The starting design is an antibody Fv modelled against a phage tail assembly protein from Rhizobium, with loops from both chains meeting a surface of helices, strands and loops. Every structure and binding effect described here is inferred by computation, and none has been observed.

Target sequence: MTEVVRLTLSKPVTHNEIAYSDLTFREATVGDFMAGDQFKGEISQNVAVLSAISDVPIPAFKKICAADYRRILDATKDILGNA

Starting design: VH: QVQLVQSGAEVKKPGSSVKVSCKASGYTFTDYNIHWVRQAPGQGLEWIGYIWIFGGRSEYNQKFKDKATITADESTNTAYMELSSLRSEDTAVYYCARGNGALHYWGQGTLVTVSS VL: DIQMTQSPSTLSASVGDRVTITCSASSSTKTVHWYQQKPGKAPKLLIYTVDKLLSGVPARFSGSGSGTEFTLTISSLQPDDFATYYCHQSYSGLSTFGQGTKVEVK

Predicted starting complex, target first:
């Protein structure tokens, strides 16, 4: 069983009729980080990786408020390996 | 409007292979995963695997790791599942479905019949 | 791998009955979804993430649960609700379905 980080958004987001509020992130692999290499900019790269290791598609992730995004980064930093 | 349209029914002999297609429309193809799920006659749903189209990586149920190969072609917005070394117990309806967690949109299903 | 055990396998009920279907996960999860399937049709998503009702699904359907135990409830069964129901656990795309519960006319 891989390491899991769980986080509840303070402001749930809805995309394509699916609401996202309780998120689960697995440990990232090098392959997940390579998905981020297709983007310029730290935020876009992080979102690609975080989407790859969760059930949250990129367009839904883009709707997450900045405060919750910061909470996600803080909660996932150990499983991302300070990427 | 999101649609997943699958290729037509196939009749195959044991030992052969089959490639089922799933053409997506109505959304940005790389934004979501495509899953494959089978259902043998009178049986329940069985998850085969998925492709993370954005990252080009497929993951499989361990049961199907040596049976199924899941790919996608971004230029045609089409996902594929190839089944090898077909046996009679592989007779089933095969569905593609879009989702990163819950599977909201499903194809119409493709019946694959394996008989000698 | 998380295994999902669904019960009962078959449930006989009448229109107006309250129907409850349970699903047990082999380990704790929050990402359980419920589907309805009628013969010859693809499954239809009803409830996602334990208790969230998909738009367009009748309010008589509800989901609940936590940890390893999850339920789908139909508060007053309608003729359109005779079908097979599946629970589904997801984890970063990886998936497991329960074996299904057929709800049939008593």
């Amino acid at each position: 069983m891989t390491e899991v980080v769980r986080l509840t958004l303070s402001k749930p987001v809805t995309h394509n009729e699916i609401a996202y509020s309780d998120l689960t992130f697995r440990e990232a692999t090098v392959g997940d980080f390579m998905a981020g290499d297709q983007f310029k900019g730290e935020i876009s790269q992080n979102v690609a990786v975080l989407s790859a290791i969760s059930d949250v598609p990129i367009p839904a992730f883009k709707k997450i408020c900045a405060a919750d995004y910061r909470r996600i980064l803080d909660a996932t930093k150990d499983i991302l390996g300070n990427a | 409007q999101v649609q997943l349209v699958q290729s037509g029914a196939e009749v195959k002999k044991p030992g052969s292979s089959v490639k089922v297609s799933c053409k997506a429309s109505g959304y940005t193809f790389t934004d979501y995963n495509i899953h494959w799920v089978r259902q043998a006659p009178g049986q329940g749903l069985e998850w085969i695997g998925y492709i993370w189209i954005f990252g080009g990586r497929s993951e499989y149920n361990q049961k199907f790791k040596d049976k199924a190969t899941i790919t996608a072609d971004e230029s045609t917005n089409t996902a594929y599942m190839e089944l090898s070394s077909l046996r009679s117990e592989d007779t089933a309806v095969y569905y593609c479905a879009r989702g990163n967690g819950a599977l909201h949109y499903w194809g119409q299903g493709t019946l694959v019949t394996v008989s000698s | 791998d998380i295994q999902m055990t669904q019960s009962p396998s078959t449930l006989s009920a009448s229109v107006g009955d309250r129907v409850t279907i349970t699903c047990s996960a082999s380990s704790s999860t929050k990402t359980v979804h419920w589907y309805q399937q009628k013969p010859g049709k693809a499954p239809k998503l009803l409830i996602y993430t334990v208790d969230k009702l998909l738009s367009g699904v009748p309010a008589r359907f509800s989901g609940s649960g936590s940890g390893t135990e999850f339920t789908l409830t139909i508060s007053s069964l309608q003729p359109d609700d005779f079908a097979t129901y599946y629970c589904h656990q997801s984890y970063s795309g990886l998936s497991t379905f329960g074996q299904g519960t057929k709800v049939e006319v008593k």

Numbering runs sequentially along each chain, without an antibody scheme. Heavy-chain Trp52 and Phe54 cover a greasy patch around target Ala35, while heavy-chain Arg57 forms a salt bridge with target Asp32. Light-chain Tyr48 lies along target Ile18 and Ala19, and both CDR3 loops approach target Asp55. Each trial is compared with the incumbent, the best design so far.

What do heavy-chain p.Trp52Phe and p.Phe54Leu do in CDR-H2?

Prediction: The pair outperforms the starting design in silico and becomes the incumbent. Phe52 keeps tryptophan's contacts with target Ala35 and Ala52 and adds Ser51. Leu54 gives up target Ala35 and Ala48, retains Phe39 and Ile58, and hydrogen-bonds to Gln38 through its backbone. Smaller hydrophobic groups may fit better, though neither swap is tested alone.

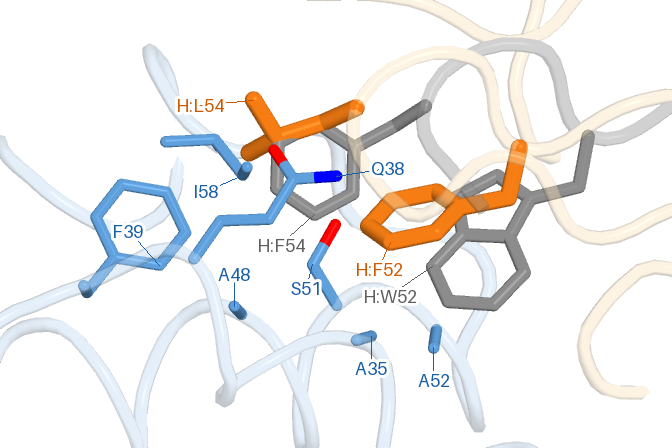
Heavy-chain p.Trp52Phe and p.Phe54Leu, with old side chains gray, new ones orange, and target residues including Ala35, Phe39 and Ala52 blue. These views use one predicted model apiece and draw its polar contacts as dashes; the text follows the consensus of the predictions, so the two can differ.

How does heavy-chain p.Gly101Arg fare in CDR-H3?

Prediction: It underperforms the incumbent by a wide margin. Glycine only grazes target Asp55, and arginine might seem a natural partner for that acid, but the modelled complex has no reliable pose. There may be too little room.

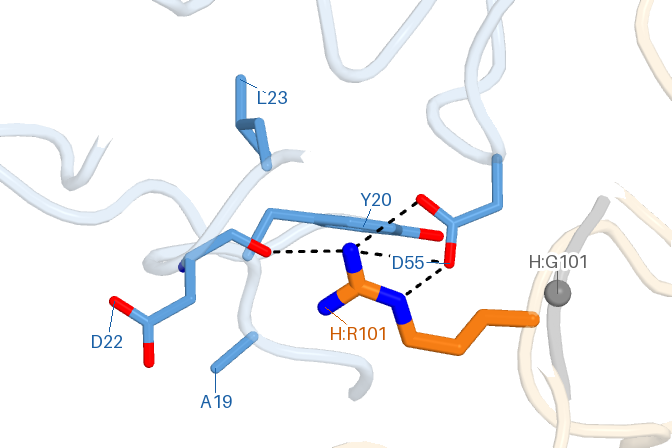
Heavy-chain p.Gly101Arg near target Tyr20, Asp22 and Asp55.

What about heavy-chain p.Asn100Val, next door?

Prediction: This swap badly underperforms in silico. Asparagine rests against target Asp55, Val56 and Pro57, whereas valine leaves the binding geometry uncertain. Its branched side chain may crowd the target or restrict the loop.

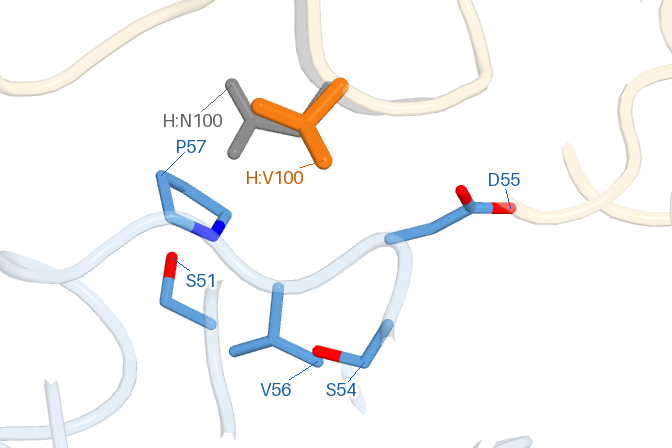
Heavy-chain p.Asn100Val beside target Asp55, Val56 and Pro57.

Does light-chain p.Ser90Gly make a difference in CDR-L3?

Prediction: It roughly ties with the incumbent and is not kept. Serine's hydrogen bond to target Asp55 disappears, along with a few contacts elsewhere, so that bond appears dispensable.

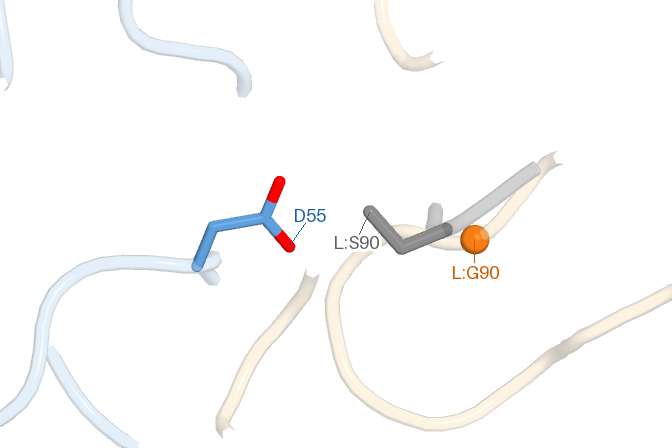
Light-chain p.Ser90Gly beside target Asp55.

What happens with heavy-chain p.His104Gln and light-chain p.Ser92Ala together?

Prediction: They outperform the incumbent and are carried forward. Where histidine touches target Glu17, Gln104 in CDR-H3 hydrogen-bonds to the backbone of Asn16 and meets Ile18. Ala92 in CDR-L3 loses serine's bonds to the backbone of target Thr24 and Ile53, keeps its own backbone bonds to Arg26 and Asp55, and touches Ser54. Either swap could account for the gain.

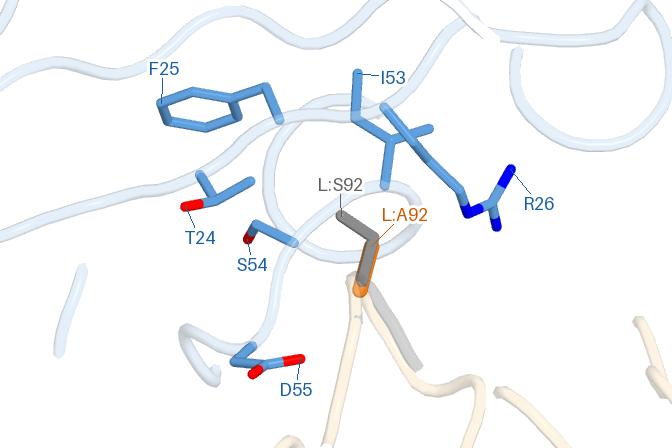
Light-chain p.Ser92Ala among target Thr24, Arg26, Ser54 and Asp55.

How does CDR-L2 take light-chain p.Leu54Tyr?

Prediction: Tyrosine outperforms leucine in silico, giving a new incumbent. Leucine hardly reaches target Glu17 and Ile18, but the ring settles against Ile18, plausibly burying more hydrophobic surface. Heavy-chain Gln104 also gains a hydrogen bond to target Asn16, while light-chain Tyr48 loses one to the Glu17 backbone.

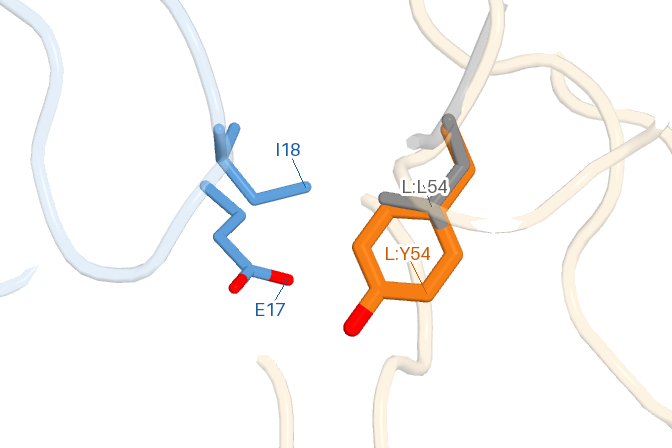
Light-chain p.Leu54Tyr next to target Glu17 and Ile18.

What comes of light-chain p.Thr31Glu in CDR-L1?

Prediction: The result is about level, and the incumbent stays. Threonine only brushes target Asp55, and glutamate brings a like charge near it. Perhaps the flexible side chain can turn toward solvent.

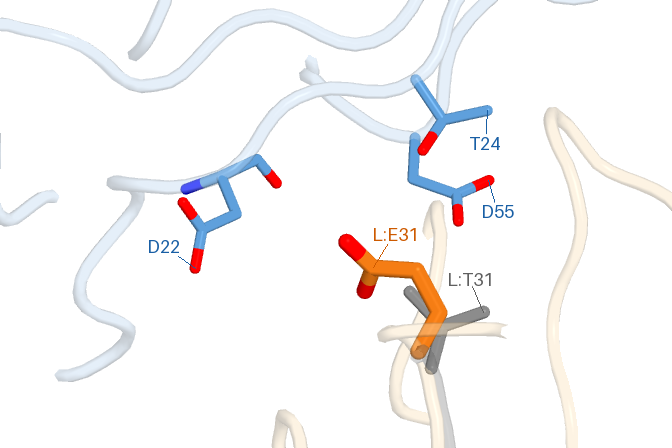
Light-chain p.Thr31Glu near target Asp22, Thr24 and Asp55.

How do heavy-chain p.Asn100Arg and light-chain p.Thr31Ser combine?

Prediction: Together they underperform severely. Arg100 gains hydrogen bonds to target Ser51 and still touches Asp55 and Pro57, but heavy-chain Tyr32 loses its bond to target His15 and its contact with Pro59. Ser31 remains as marginal as threonine. Bulk at position 100 is the likelier cause, although it is not isolated.

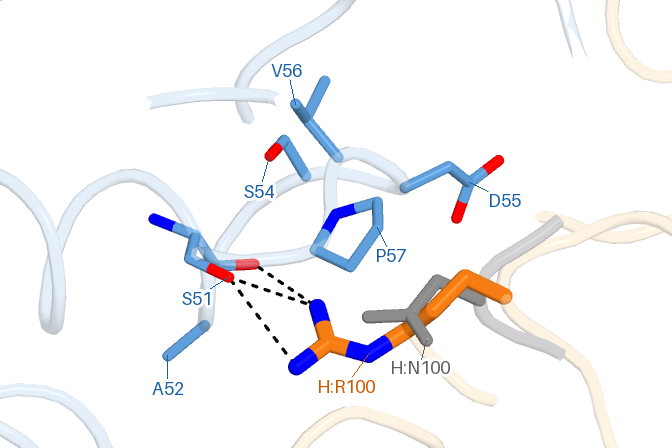
Heavy-chain p.Asn100Arg near target Ser51, Asp55 and Pro57.

What follows from heavy-chain p.Asp31Tyr with light-chain p.Ser90Asp?

Prediction: The pair underperforms heavily in silico. Tyr31 in CDR-H1 adds target Ile58 to the existing Pro59 contact. Asp90 replaces a hydrogen bond to target Asp55 with a nearby negative charge. Repulsion is plausible, but either swap may contribute.

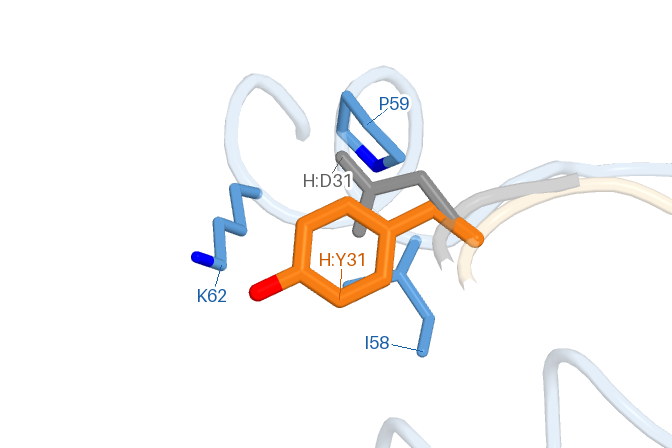
Heavy-chain p.Asp31Tyr beside target Ile58, Pro59 and Lys62.

And heavy-chain p.Tyr32Ile with light-chain p.Ser90Asp?

Prediction: This combination also underperforms by a large margin. Tyrosine hydrogen-bonds to target His15 and lies against Pro57 and Pro59, while the shorter isoleucine, with no hydroxyl, only skims Asn16 and Pro57. Asp90 again faces target Asp55. Its presence in both pairs makes it a suspect, without proving it responsible.

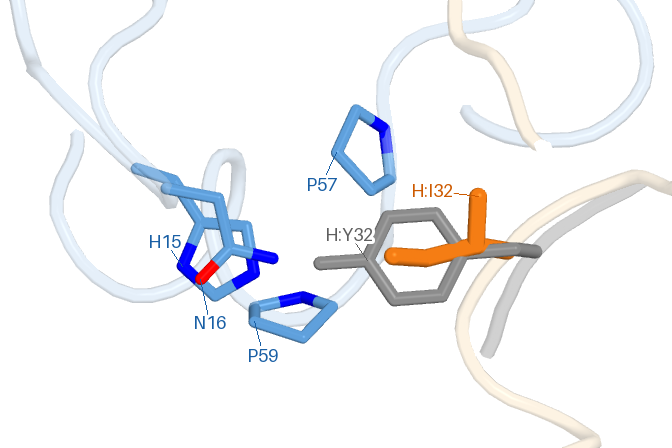
Heavy-chain p.Tyr32Ile near target His15, Asn16, Pro57 and Pro59.

What does heavy-chain p.Asp31Gly do on its own?

Prediction: It underperforms the incumbent. Glycine trades the contact with target Pro59 for a backbone-to-backbone hydrogen bond with Ile58. Bonds to target Asn16 are reshuffled, and heavy-chain Arg57 loses close contact with target Asp32. These mixed changes offer no clear explanation.

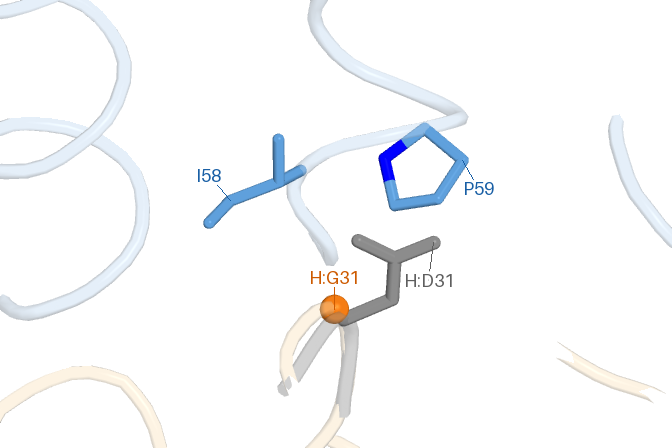
Heavy-chain p.Asp31Gly beside target Ile58 and Pro59.

How does heavy-chain p.Gly101Ser compare?

Prediction: Serine underperforms glycine in silico. It makes fuller contact with target Asp55, yet, taken with the arginine result, this suggests that the position needs glycine's small size or backbone freedom.

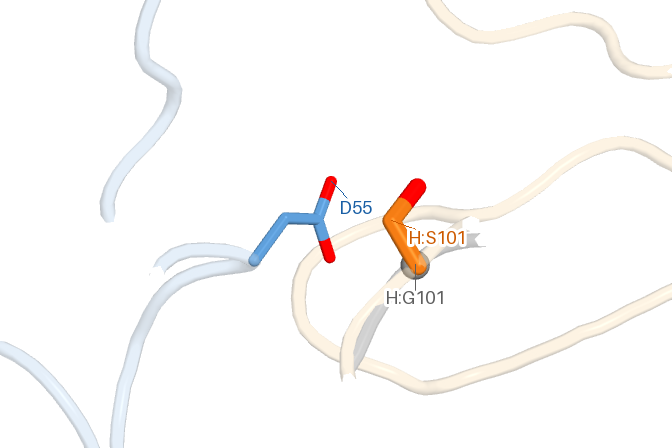
Heavy-chain p.Gly101Ser beside target Asp55.

Where do heavy-chain p.Leu54His and light-chain p.Ser90Tyr land?

Prediction: They perform about as well as the incumbent and are not adopted. His54 keeps target Phe39 but loses leucine's interactions with Gln38. Tyr90 leans on target Asp55 in place of hydrogen-bonding to it, and light-chain Ala92 sheds contacts. Both swaps may be tolerated, or their effects may cancel.

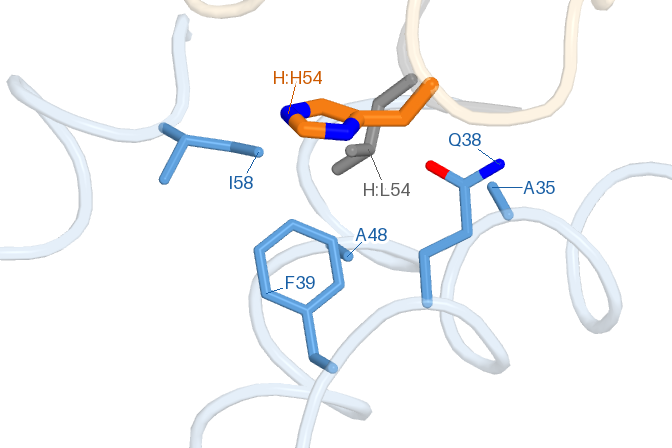
Heavy-chain p.Leu54His near target Ala35, Gln38 and Phe39.

What is the effect of heavy-chain p.Asn100Gly?

Prediction: Glycine outperforms asparagine, and this design takes over as incumbent. Side-chain contacts with target Asp55, Val56 and Pro57 give way to hydrogen bonds from the loop's backbone to Tyr20 and Asp55. Heavy-chain Asn33 also gains a bond to that aspartate. Removing the side chain probably lets CDR-H3 draw closer, which fits the poor showing of valine and arginine.

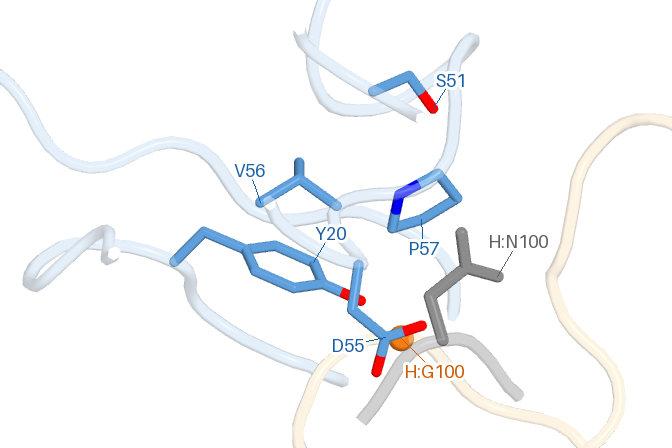
Heavy-chain p.Asn100Gly among target Tyr20, Asp55 and Pro57.

How does the framework respond to light-chain p.Tyr48Trp?

Prediction: The swap underperforms in silico. Tryptophan still covers target Ile18 and Ala19 but lacks tyrosine's hydrogen bond to the Ala19 backbone. Light-chain Lys52 and Ser55 also lose contacts nearby. Those losses seem to outweigh the extra packing gained by heavy-chain Phe52.

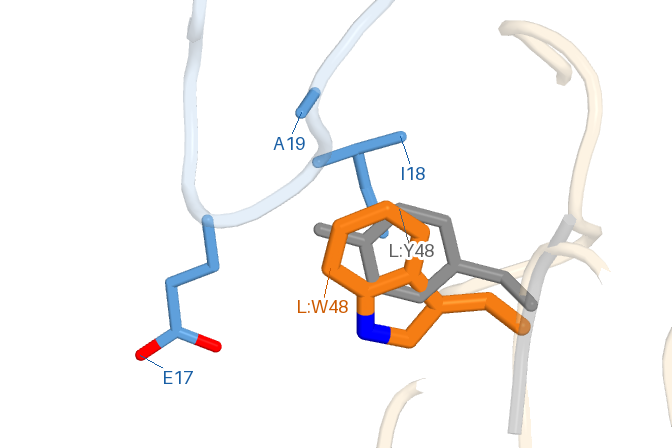
Light-chain p.Tyr48Trp against target Glu17, Ile18 and Ala19.

Does light-chain p.Ser27Gln matter in CDR-L1?

Prediction: It underperforms the incumbent. Neither residue holds a steady contact with the target. Heavy-chain Tyr32 loses a hydrogen bond to target Asn16, but nothing local explains the drop.

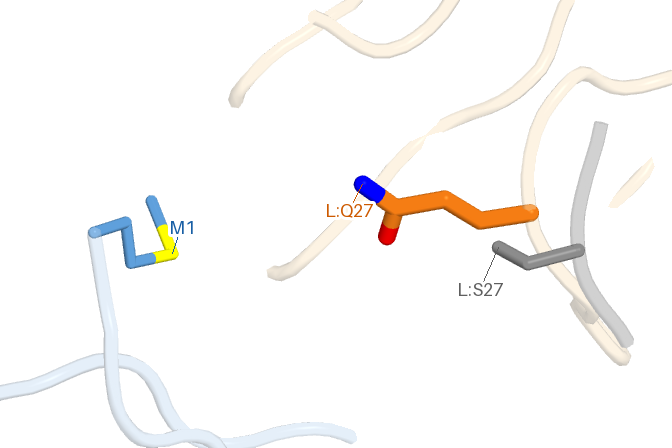
Light-chain p.Ser27Gln with target Met1.

What about heavy-chain p.Asp31His?

Prediction: Histidine underperforms aspartate. It preserves the backbone bond to target Ile58 and the contact with Pro59, and adds packing against Ile58. As with glycine, the contacts leave the preference for aspartate unexplained.

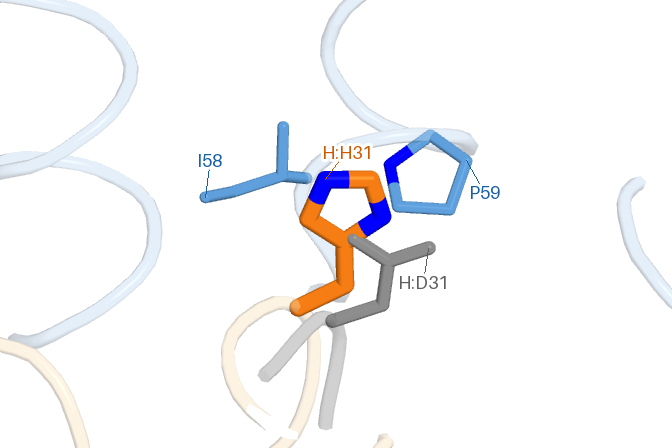
Heavy-chain p.Asp31His beside target Ile58 and Pro59.

What does heavy-chain p.Asn33His bring to CDR-H1?

Prediction: It outperforms the incumbent in silico and is kept. Like asparagine, histidine hydrogen-bonds to target Asp55. It also nestles against Asp55 and Ala52 and bonds to the Ala52 backbone, as heavy-chain Tyr50 lets go of it. A ring with two polar nitrogens seems well suited to bridging these residues.

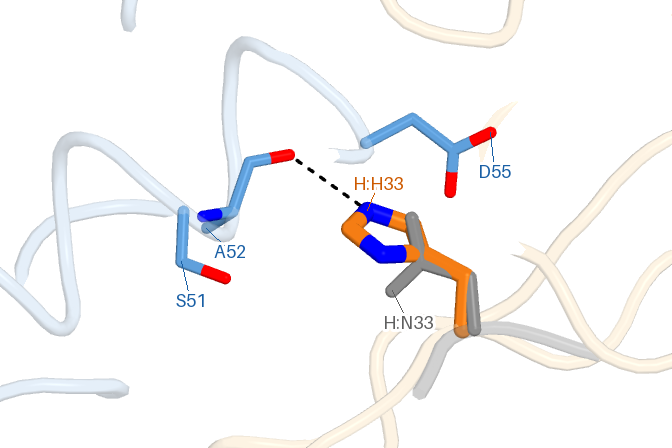
Heavy-chain p.Asn33His near target Ser51, Ala52 and Asp55.

That design is the best overall, far outperforming the start in silico with a confidently modelled interface. It carries heavy-chain p.Asn33His, p.Trp52Phe, p.Phe54Leu, p.Asn100Gly and p.His104Gln, plus light-chain p.Leu54Tyr and p.Ser92Ala.

Final design: VH: QVQLVQSGAEVKKPGSSVKVSCKASGYTFTDYHIHWVRQAPGQGLEWIGYIFILGGRSEYNQKFKDKATITADESTNTAYMELSSLRSEDTAVYYCARGGGALQYWGQGTLVTVSS VL: DIQMTQSPSTLSASVGDRVTITCSASSSTKTVHWYQQKPGKAPKLLIYTVDKLYSGVPARFSGSGSGTEFTLTISSLQPDDFATYYCHQSYAGLSTFGQGTKVEVK

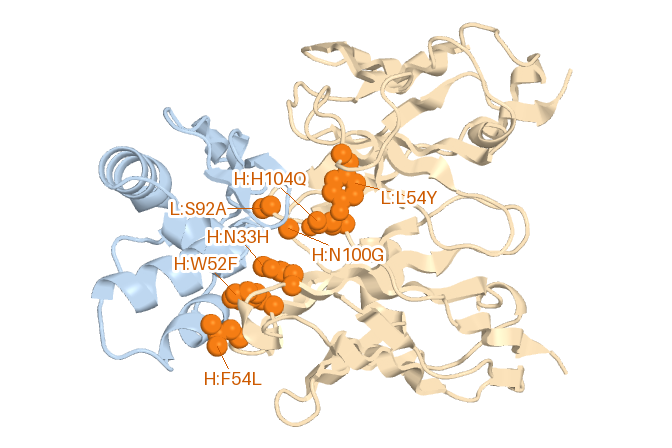
The final complex, with the target pale blue, the binder pale orange, and side chains that differ from the start as orange spheres.

The predictions favor a binder centered on target Asp55, with heavy-chain His33 and His35 supplying hydrogen bonds and glycines at heavy-chain 100 and 101 bringing the backbone close. The patch around target Ala35, Phe39 and Ile58 suits moderate hydrophobic groups such as heavy-chain Phe52 and Leu54. Target Ile18 and Ala19 favor tyrosines at light-chain 48 and 54, while heavy-chain Tyr32 and Gln104 provide polar partners around target His15 and Asn16. Light-chain Ala92 fits against target Arg26 and Ser54. Heavy-chain Arg57 and Glu59 form modelled salt bridges with target Asp32 and Arg26, respectively, though neither is varied.

The predictions argue against bulk at heavy-chain 100 or 101, replacing heavy-chain Asp31, tryptophan at light-chain 48, glutamine at light-chain 27 and, less certainly, an acid at light-chain 90. Around target Asp55, they favor a close backbone fit over a long, oppositely charged side chain.